Mutating a nanobody against a bacterial HicA family toxin

The target is a HicA family toxin from a bacterial type II toxin-antitoxin system, and the binder is a 125-residue nanobody.

Target sequence: MKLPRDLSGTEVARRLARHYGYRVTRTRGSHMTVTLTARGEDHQVTVPRHRDVRIGTLNAIIADVAAFLGLPKQAVCDTLFG

Starting nanobody: QVQLVESGGGSVQAGGSLRLSCAASGRTDSINDMAWFRQAPGKERENVAVISWDGGSTYYAESVKGRFTISRDNAKNTVYLQMNSLKPEDTAVYYCAAADWVVPDPIDPNEYKYWGQGTQVTVSS

Predicted complex (target, then binder):
């Protein structure tokens, strides 16, 4: 799985909002919480609020979203960055 | 609450430059996206540029690409629009806008919660 380098956290959040409907529900300093409600369940993901999101952090966000949605990580990656 | 105040508007001849400022006050620590919109007489309000809180996600309307630059200084809670190579069709009231969230469609004015009163920019030929 090839992940973009130097991606800002706000761009990650924008793509999550656009493609899956995650909405920012909380902002605290250098981080924000994006939330999606599906199947009667809220899923919250913490996204950095700065440029140059580290690859490990981005990978963890994708894994978390994929697990909640019941999708392969590659499918989520393709939707966000394909 | 968040209050937005634009400044820097005025009259300039075609080819000239202006720099607009938008100062945010109030509960500014929750602001994410900030944008400039403009509205010419008889026309609908249109997006000019958008910048994310971290500066890493920007958008420009096609009509201003290469001429306008959006930037922000979070220490001053201020967003700027540097407008170069101005044309008469840039004449409009320019509005600053902001949202508490990361806007999925940055060109849609309905996505923005806070608005300034506007500043007039007039470009004469």
């Amino acid at each position: 799985m090839k992940l973009p380098r130097d991606l800002s956290g706000t761009e990650v959040a924008r793509r999550l909002a656009r493609h899956y409907g995650y909405r920012v529900t909380r902002t605290r300093g250098s981080h924000m919480t994006v939330t999606l409600t599906a199947r009667g369940e809220d899923h919250q993901v913490t996204v950095p609020r700065h440029r140059d999101v580290r690859i490990g952090t981005l990978n963890a966000i994708i894994a978390d979203v994929a697990a909640f949605l019941g999708l392969p990580k590659q499918a989520v990656c393709d939707t966000l960055f394909g | 609450q968040v209050q937005l105040v634009e400044s820097g508007g005025g009259s300039v001849q075609a080819g000239g430059s202006l720099r607009l400022s938008c100062a945010a006050s109030g509960r500014t620590d929750s602001i994410n996206d900030m944008a400039w919109f403009r509205q010419a007489p008889g026309k609908e309000r249109e997006n000019v540029a958008v910048i994310s809180w971290d500066g890493g996600s920007t958008y420009y309307a096609e009509s201003v690409k290469g001429r306008f630059t959006i930037s922000r200084d979070n220490a001053k809670n201020t967003v700027y629009l540097q407008m170069n190579s101005l044309k008469p069709e840039d004449t409009a009231v320019y509005y600053c806008a902001a949202a508490d969230w990361v806007v999925p469609d940055p060109i849609d004015p309905n996505e923005y919660k806070y608005w300034g009163q506007g500043t007039q920019v007039t470009v004469s030929s």

The site spans helical residues G9, T10, E11, A13, R14, A17 and R18, strand residues R23, V24, T27 and M32, and loop residues S8, R49, H50 and R51. Numbering is sequential along each chain, with no antibody scheme. Below, residues belong to the nanobody unless marked as the target's. Every structure and effect on binding comes from computation, not experiment. Each step mutates the working design, the best so far.

1. With S52T, affinity for the target will probably decrease. In CDR2, S52 hydrogen-bonds to target T10 and packs against it. Threonine keeps the hydroxyl, yet the complex can no longer be modelled reliably, perhaps because the added methyl crowds this contact. S52 stays.

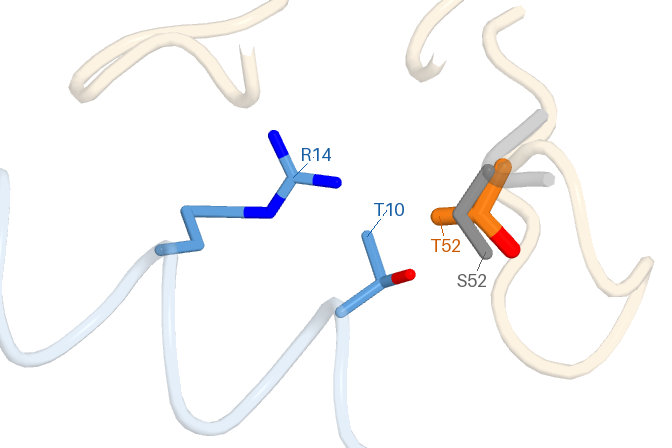
S52T beside target T10 and R14, with the old side chain gray, the new one orange and target residues blue. Here and below, any dashes link polar atoms that lie close in one sampled model; the description keeps to bonds found in a majority of the models.

2. The predicted binding outlook for V102I+K113N is negative. In CDR3, V102 lies against target T10, A13, R14, V24 and M32, while K113 has no lasting contact. The variant has no dependable placement, and the two effects cannot be separated here. Neither mutation is kept.

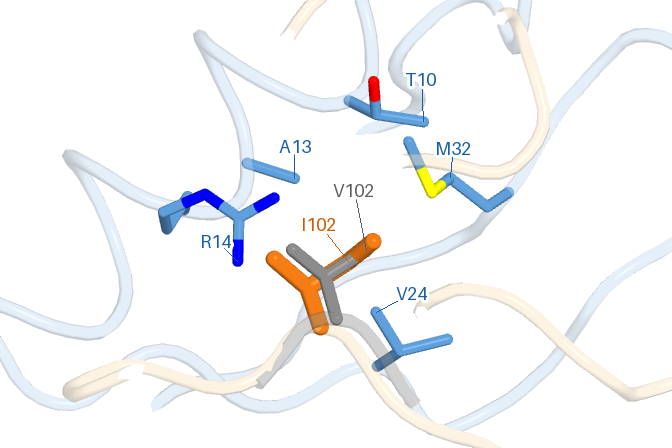
V102I with target T10, A13, R14, V24 and M32.

3. V102I alone is predicted to reduce affinity. The binding mode is again uncertain, so K113N is not needed for a loss. In this background, isoleucine's extra carbon may be hard to fit where valine packs. The starting sequence remains the working design.

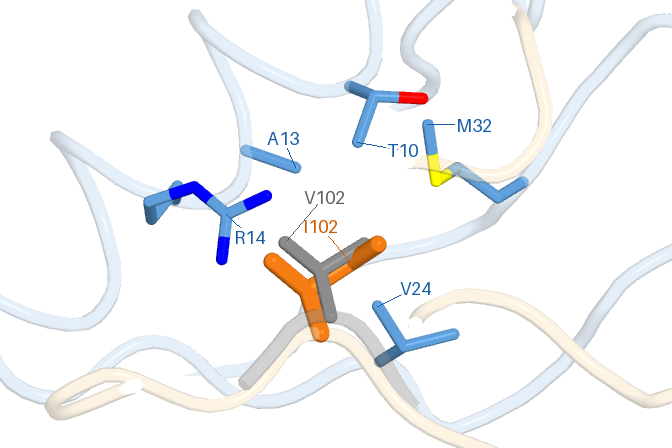
V102I among target T10, A13, R14, V24 and M32.

4. With W53F in place, the target is predicted to be engaged far better. Both aromatic side chains pack against target R49 from CDR2, so the contacts do not explain the gain. The smaller phenyl ring may simply sit more comfortably beside the arginine. W53F enters the working design.

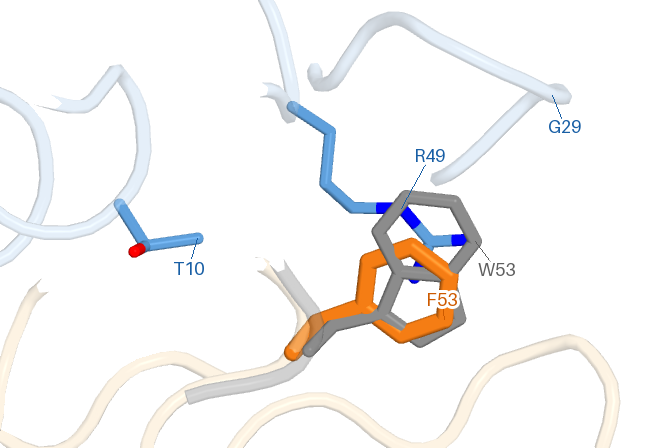
W53F with target T10, G29 and R49.

5. Here G56K is examined, and predicted binding is greatly diminished. G56 in CDR2 only grazes target S8, T10, E11 and R51, and with lysine no reliable complex emerges. The loop may need glycine's small size or backbone freedom, and a positive charge near target R51 could add to the cost. G56 stays.

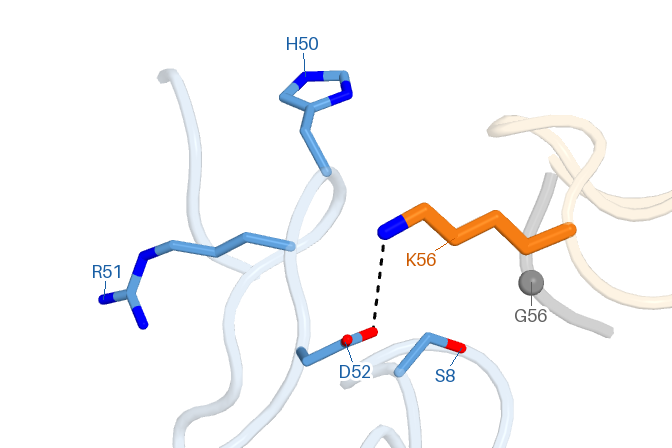
G56K with target S8, H50, R51 and D52.

6. If V102I were made now, binding would probably improve. With F53 present, valine packs on target A13, R14 and V24, and isoleucine also reaches target T10 and M32, although P104 loses its packing on target R18. The longer side chain seems to fill space that valine now leaves open. The contrast with step 3 shows how a mutation can depend on its background. I102 is carried forward.

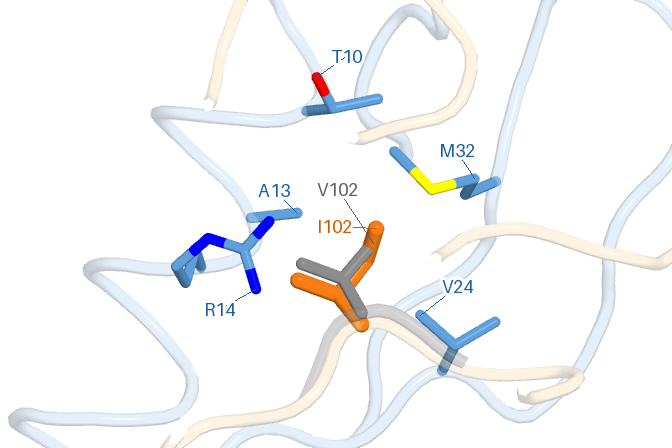
V102I against target T10, A13, R14, V24 and M32.

7. With S30N+D105Y, affinity will probably increase. In CDR1, S30 brushes target T27 and R49, and asparagine brushes only the former. In CDR3, D105 has no steady partner, whereas tyrosine lightly touches target R18. S57 gains a backbone hydrogen bond to target R14, P104 trades its backbone bond to target R18 for packing, and I102 leaves target M32. These shifts suggest a small resettling of the loops, but neither mutation can be credited alone. Both join the working design.

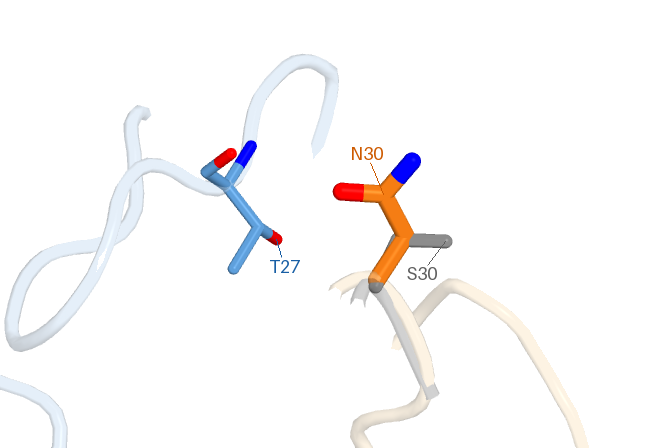
S30N beside target T27.

8. For I107P, the predicted binding outlook is negative. Neither residue at this CDR3 position holds a target contact, so proline probably acts by constraining the loop. Y105 gains a hydrogen bond to target R14 and I102 regains target M32, but the S57 backbone bond to target R14 and the P104 packing on target R18 disappear. I107 stays.

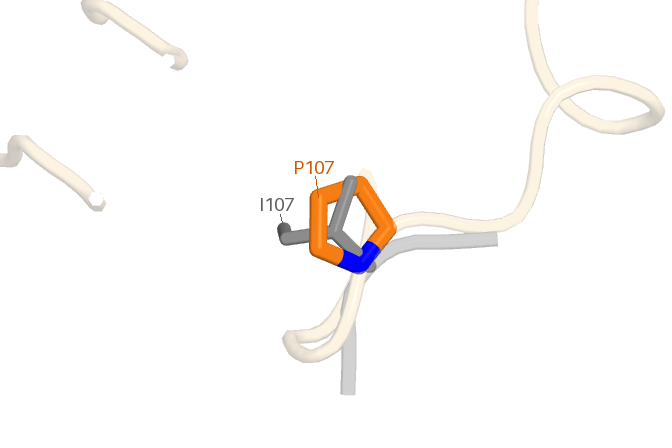
I107P, with no target residue near enough to draw.

9. V103A is predicted to be roughly neutral for affinity. This CDR3 residue hydrogen-bonds to target R14 through its backbone, which alanine does too. P104 gains a backbone bond to target R18, and P106 packs on target R14. These gains may offset the loss of the S57 backbone bond to target R14, W101 packing on target V24 and the E111 salt bridge to target R23. With no clear advantage, V103 is retained.

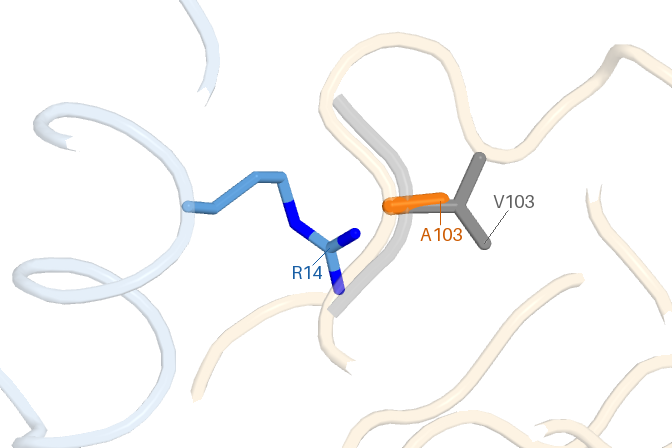
V103A beside target R14.

10. With D100V+V103A in place, the target is predicted to be engaged far worse. D100 in CDR3 skims target V24 and T27, valine has no steady contact, and A103 keeps its backbone bond. Despite some added CDR3 contacts, hydrogen bonds vanish between D29 and target R49, N32 and target T27, and S52 and target T10. Since V103A alone is about neutral, suspicion falls on D100V. The pair is dropped.

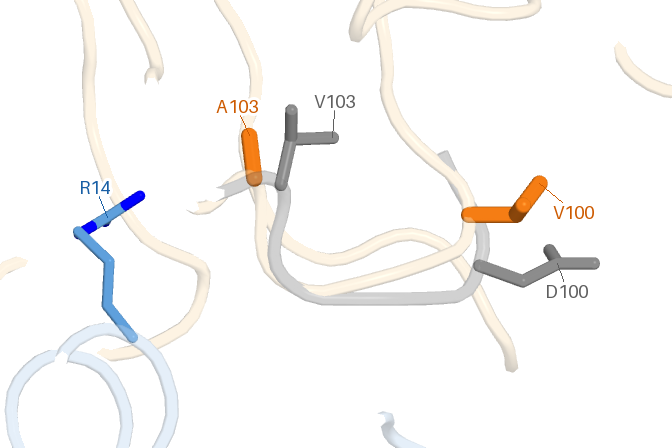
D100V+V103A with target R14.

11. Here I107P+K113N is examined, and predicted binding is diminished. Neither position has a stable target contact before or after. As in step 8, Y105 bonds to target R14 while S57 loses its backbone bond there, and P104 now leaves both target A17 and R18. K113N does not rescue the proline, and neither is kept.

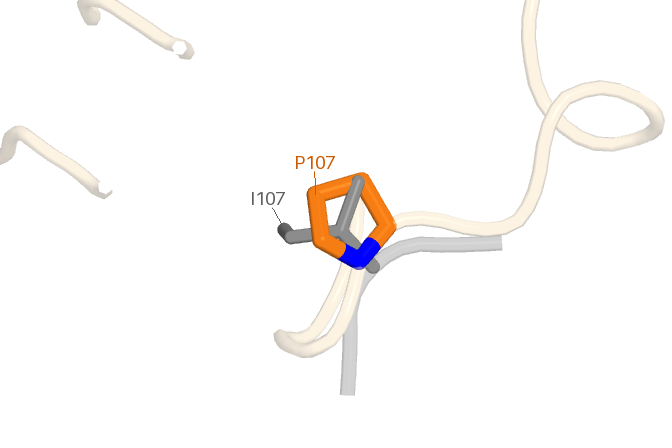
I107P, with no target residue within drawing range.

12. If D100V were made alone, binding would probably be severely compromised. The aspartate's light touch on target V24 and T27 gives way to an uncertain binding mode. So little contact hardly explains the loss; D100 may instead support the shape of CDR3, or suit the target's positive charge. It stays.

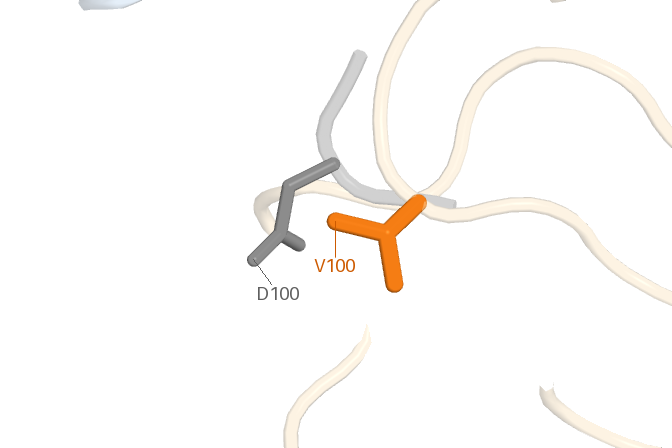
D100V, with no target residue close enough to show.

13. With D54Y, affinity will probably fall sharply. From CDR2, D54 hydrogen-bonds to target S8 and T10 and to the backbone of target G9, T10 and H50, while packing against target T10, R49, H50 and R51. Tyrosine yields no trustworthy placement. A bulky, neutral ring is unlikely to replace a compact carboxylate in this network, and D54 remains.

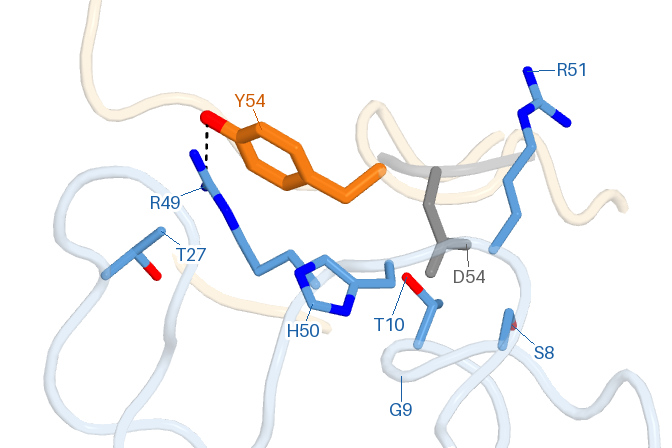
D54Y with target S8, G9, T10, T27, R49, H50 and R51.

14. The predicted binding outlook for D100V+K113N is negative. Valine here keeps the faint contact with target V24 and T27, and position 113 still has no steady partner. I102 regains target M32 and P104 bonds to target R18, but D29, D54 and S57 lose hydrogen bonds to target R49, S8 and R14, respectively. The drop is milder than for D100V alone, for reasons the contacts leave unclear. The pair is not kept.

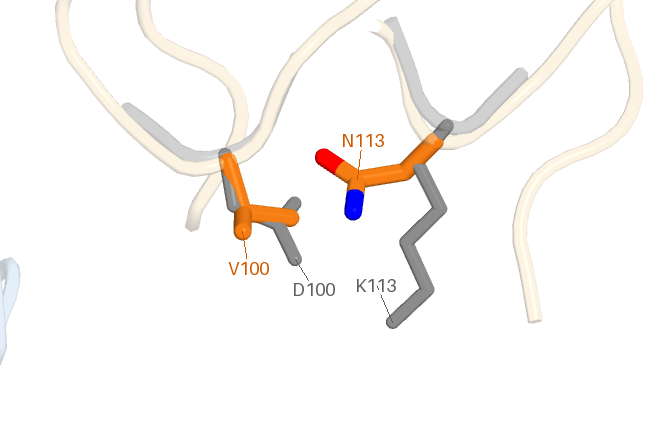
D100V+K113N, with no target residue near enough to draw.

15. D54S is predicted to reduce affinity greatly. Serine is small and polar, yet the hydrogen-bond network around target T10 gives way to an unreliable model. Bulk therefore cannot be the whole story at position 54: both replacements remove the carboxylate, whose charge and reach probably matter. D54 stays.

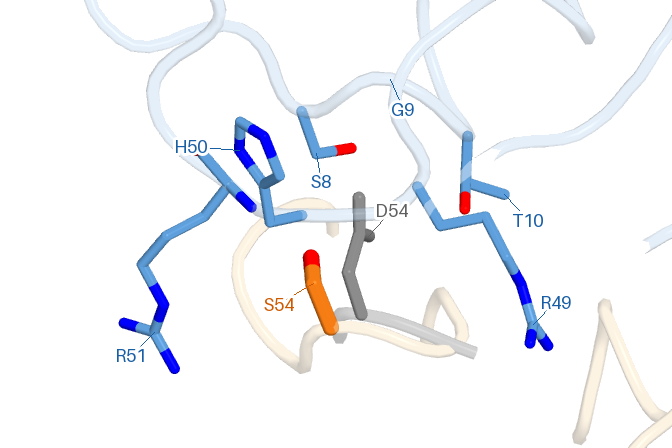
D54S with target S8, G9, T10, R49, H50 and R51.

16. With G56V in place, the target is predicted to be engaged far worse. G56 now makes a backbone hydrogen bond to target S8, and valine leaves the binding mode unresolved. Since uncharged valine fares as poorly as lysine, the likelier need is for glycine's size or flexibility. G56 is retained.

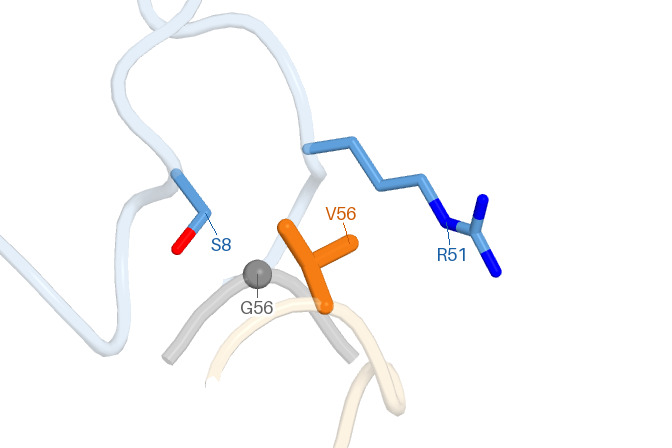
G56V with target S8 and R51.

The best design is the one from step 7, carrying S30N+W53F+V102I+D105Y. It is predicted to bind far better than the start, with a confidently modelled interface.

Final nanobody: QVQLVESGGGSVQAGGSLRLSCAASGRTDNINDMAWFRQAPGKERENVAVISFDGGSTYYAESVKGRFTISRDNAKNTVYLQMNSLKPEDTAVYYCAAADWIVPYPIDPNEYKYWGQGTQVTVSS

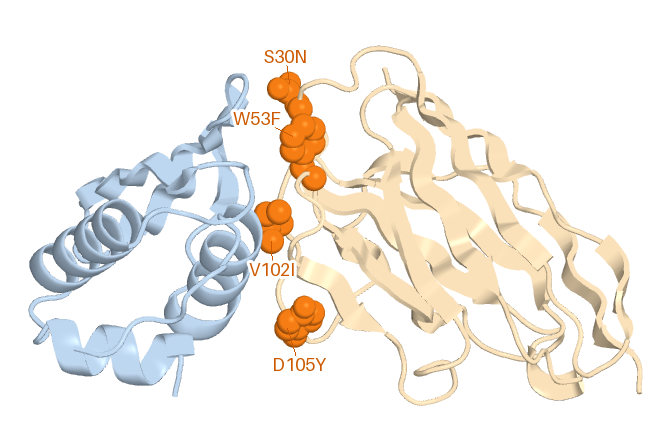
The final complex, with the target pale blue, the nanobody pale orange and the mutated side chains as orange spheres.

For this arginine-rich site, the predictions favor a compact, polar CDR2 around target S8 to E11: serine at 52, aspartate at 54 and glycine at 56, with phenylalanine rather than tryptophan at 53 against target R49. The modelled interface also relies on N32 bonding to target T27 and R49, S57 bonding to target E11 and R14, and salt bridges from D33 and E111 to target R14 and R23, though none of these four positions is varied.

In CDR3, the predictions favor nonpolar packing by W101, I102 and P104 across target A13, R14, A17, R18 and V24, with isoleucine preferred at 102 only alongside F53. Position 103 binds through its backbone and accepts valine or alanine, and N30 and Y105 are supported only as a pair. The changes to avoid are branching at 52, replacing D54 or G56, valine at 100 and proline at 107. Those last two show that a residue with little or no target contact can still matter to predicted binding.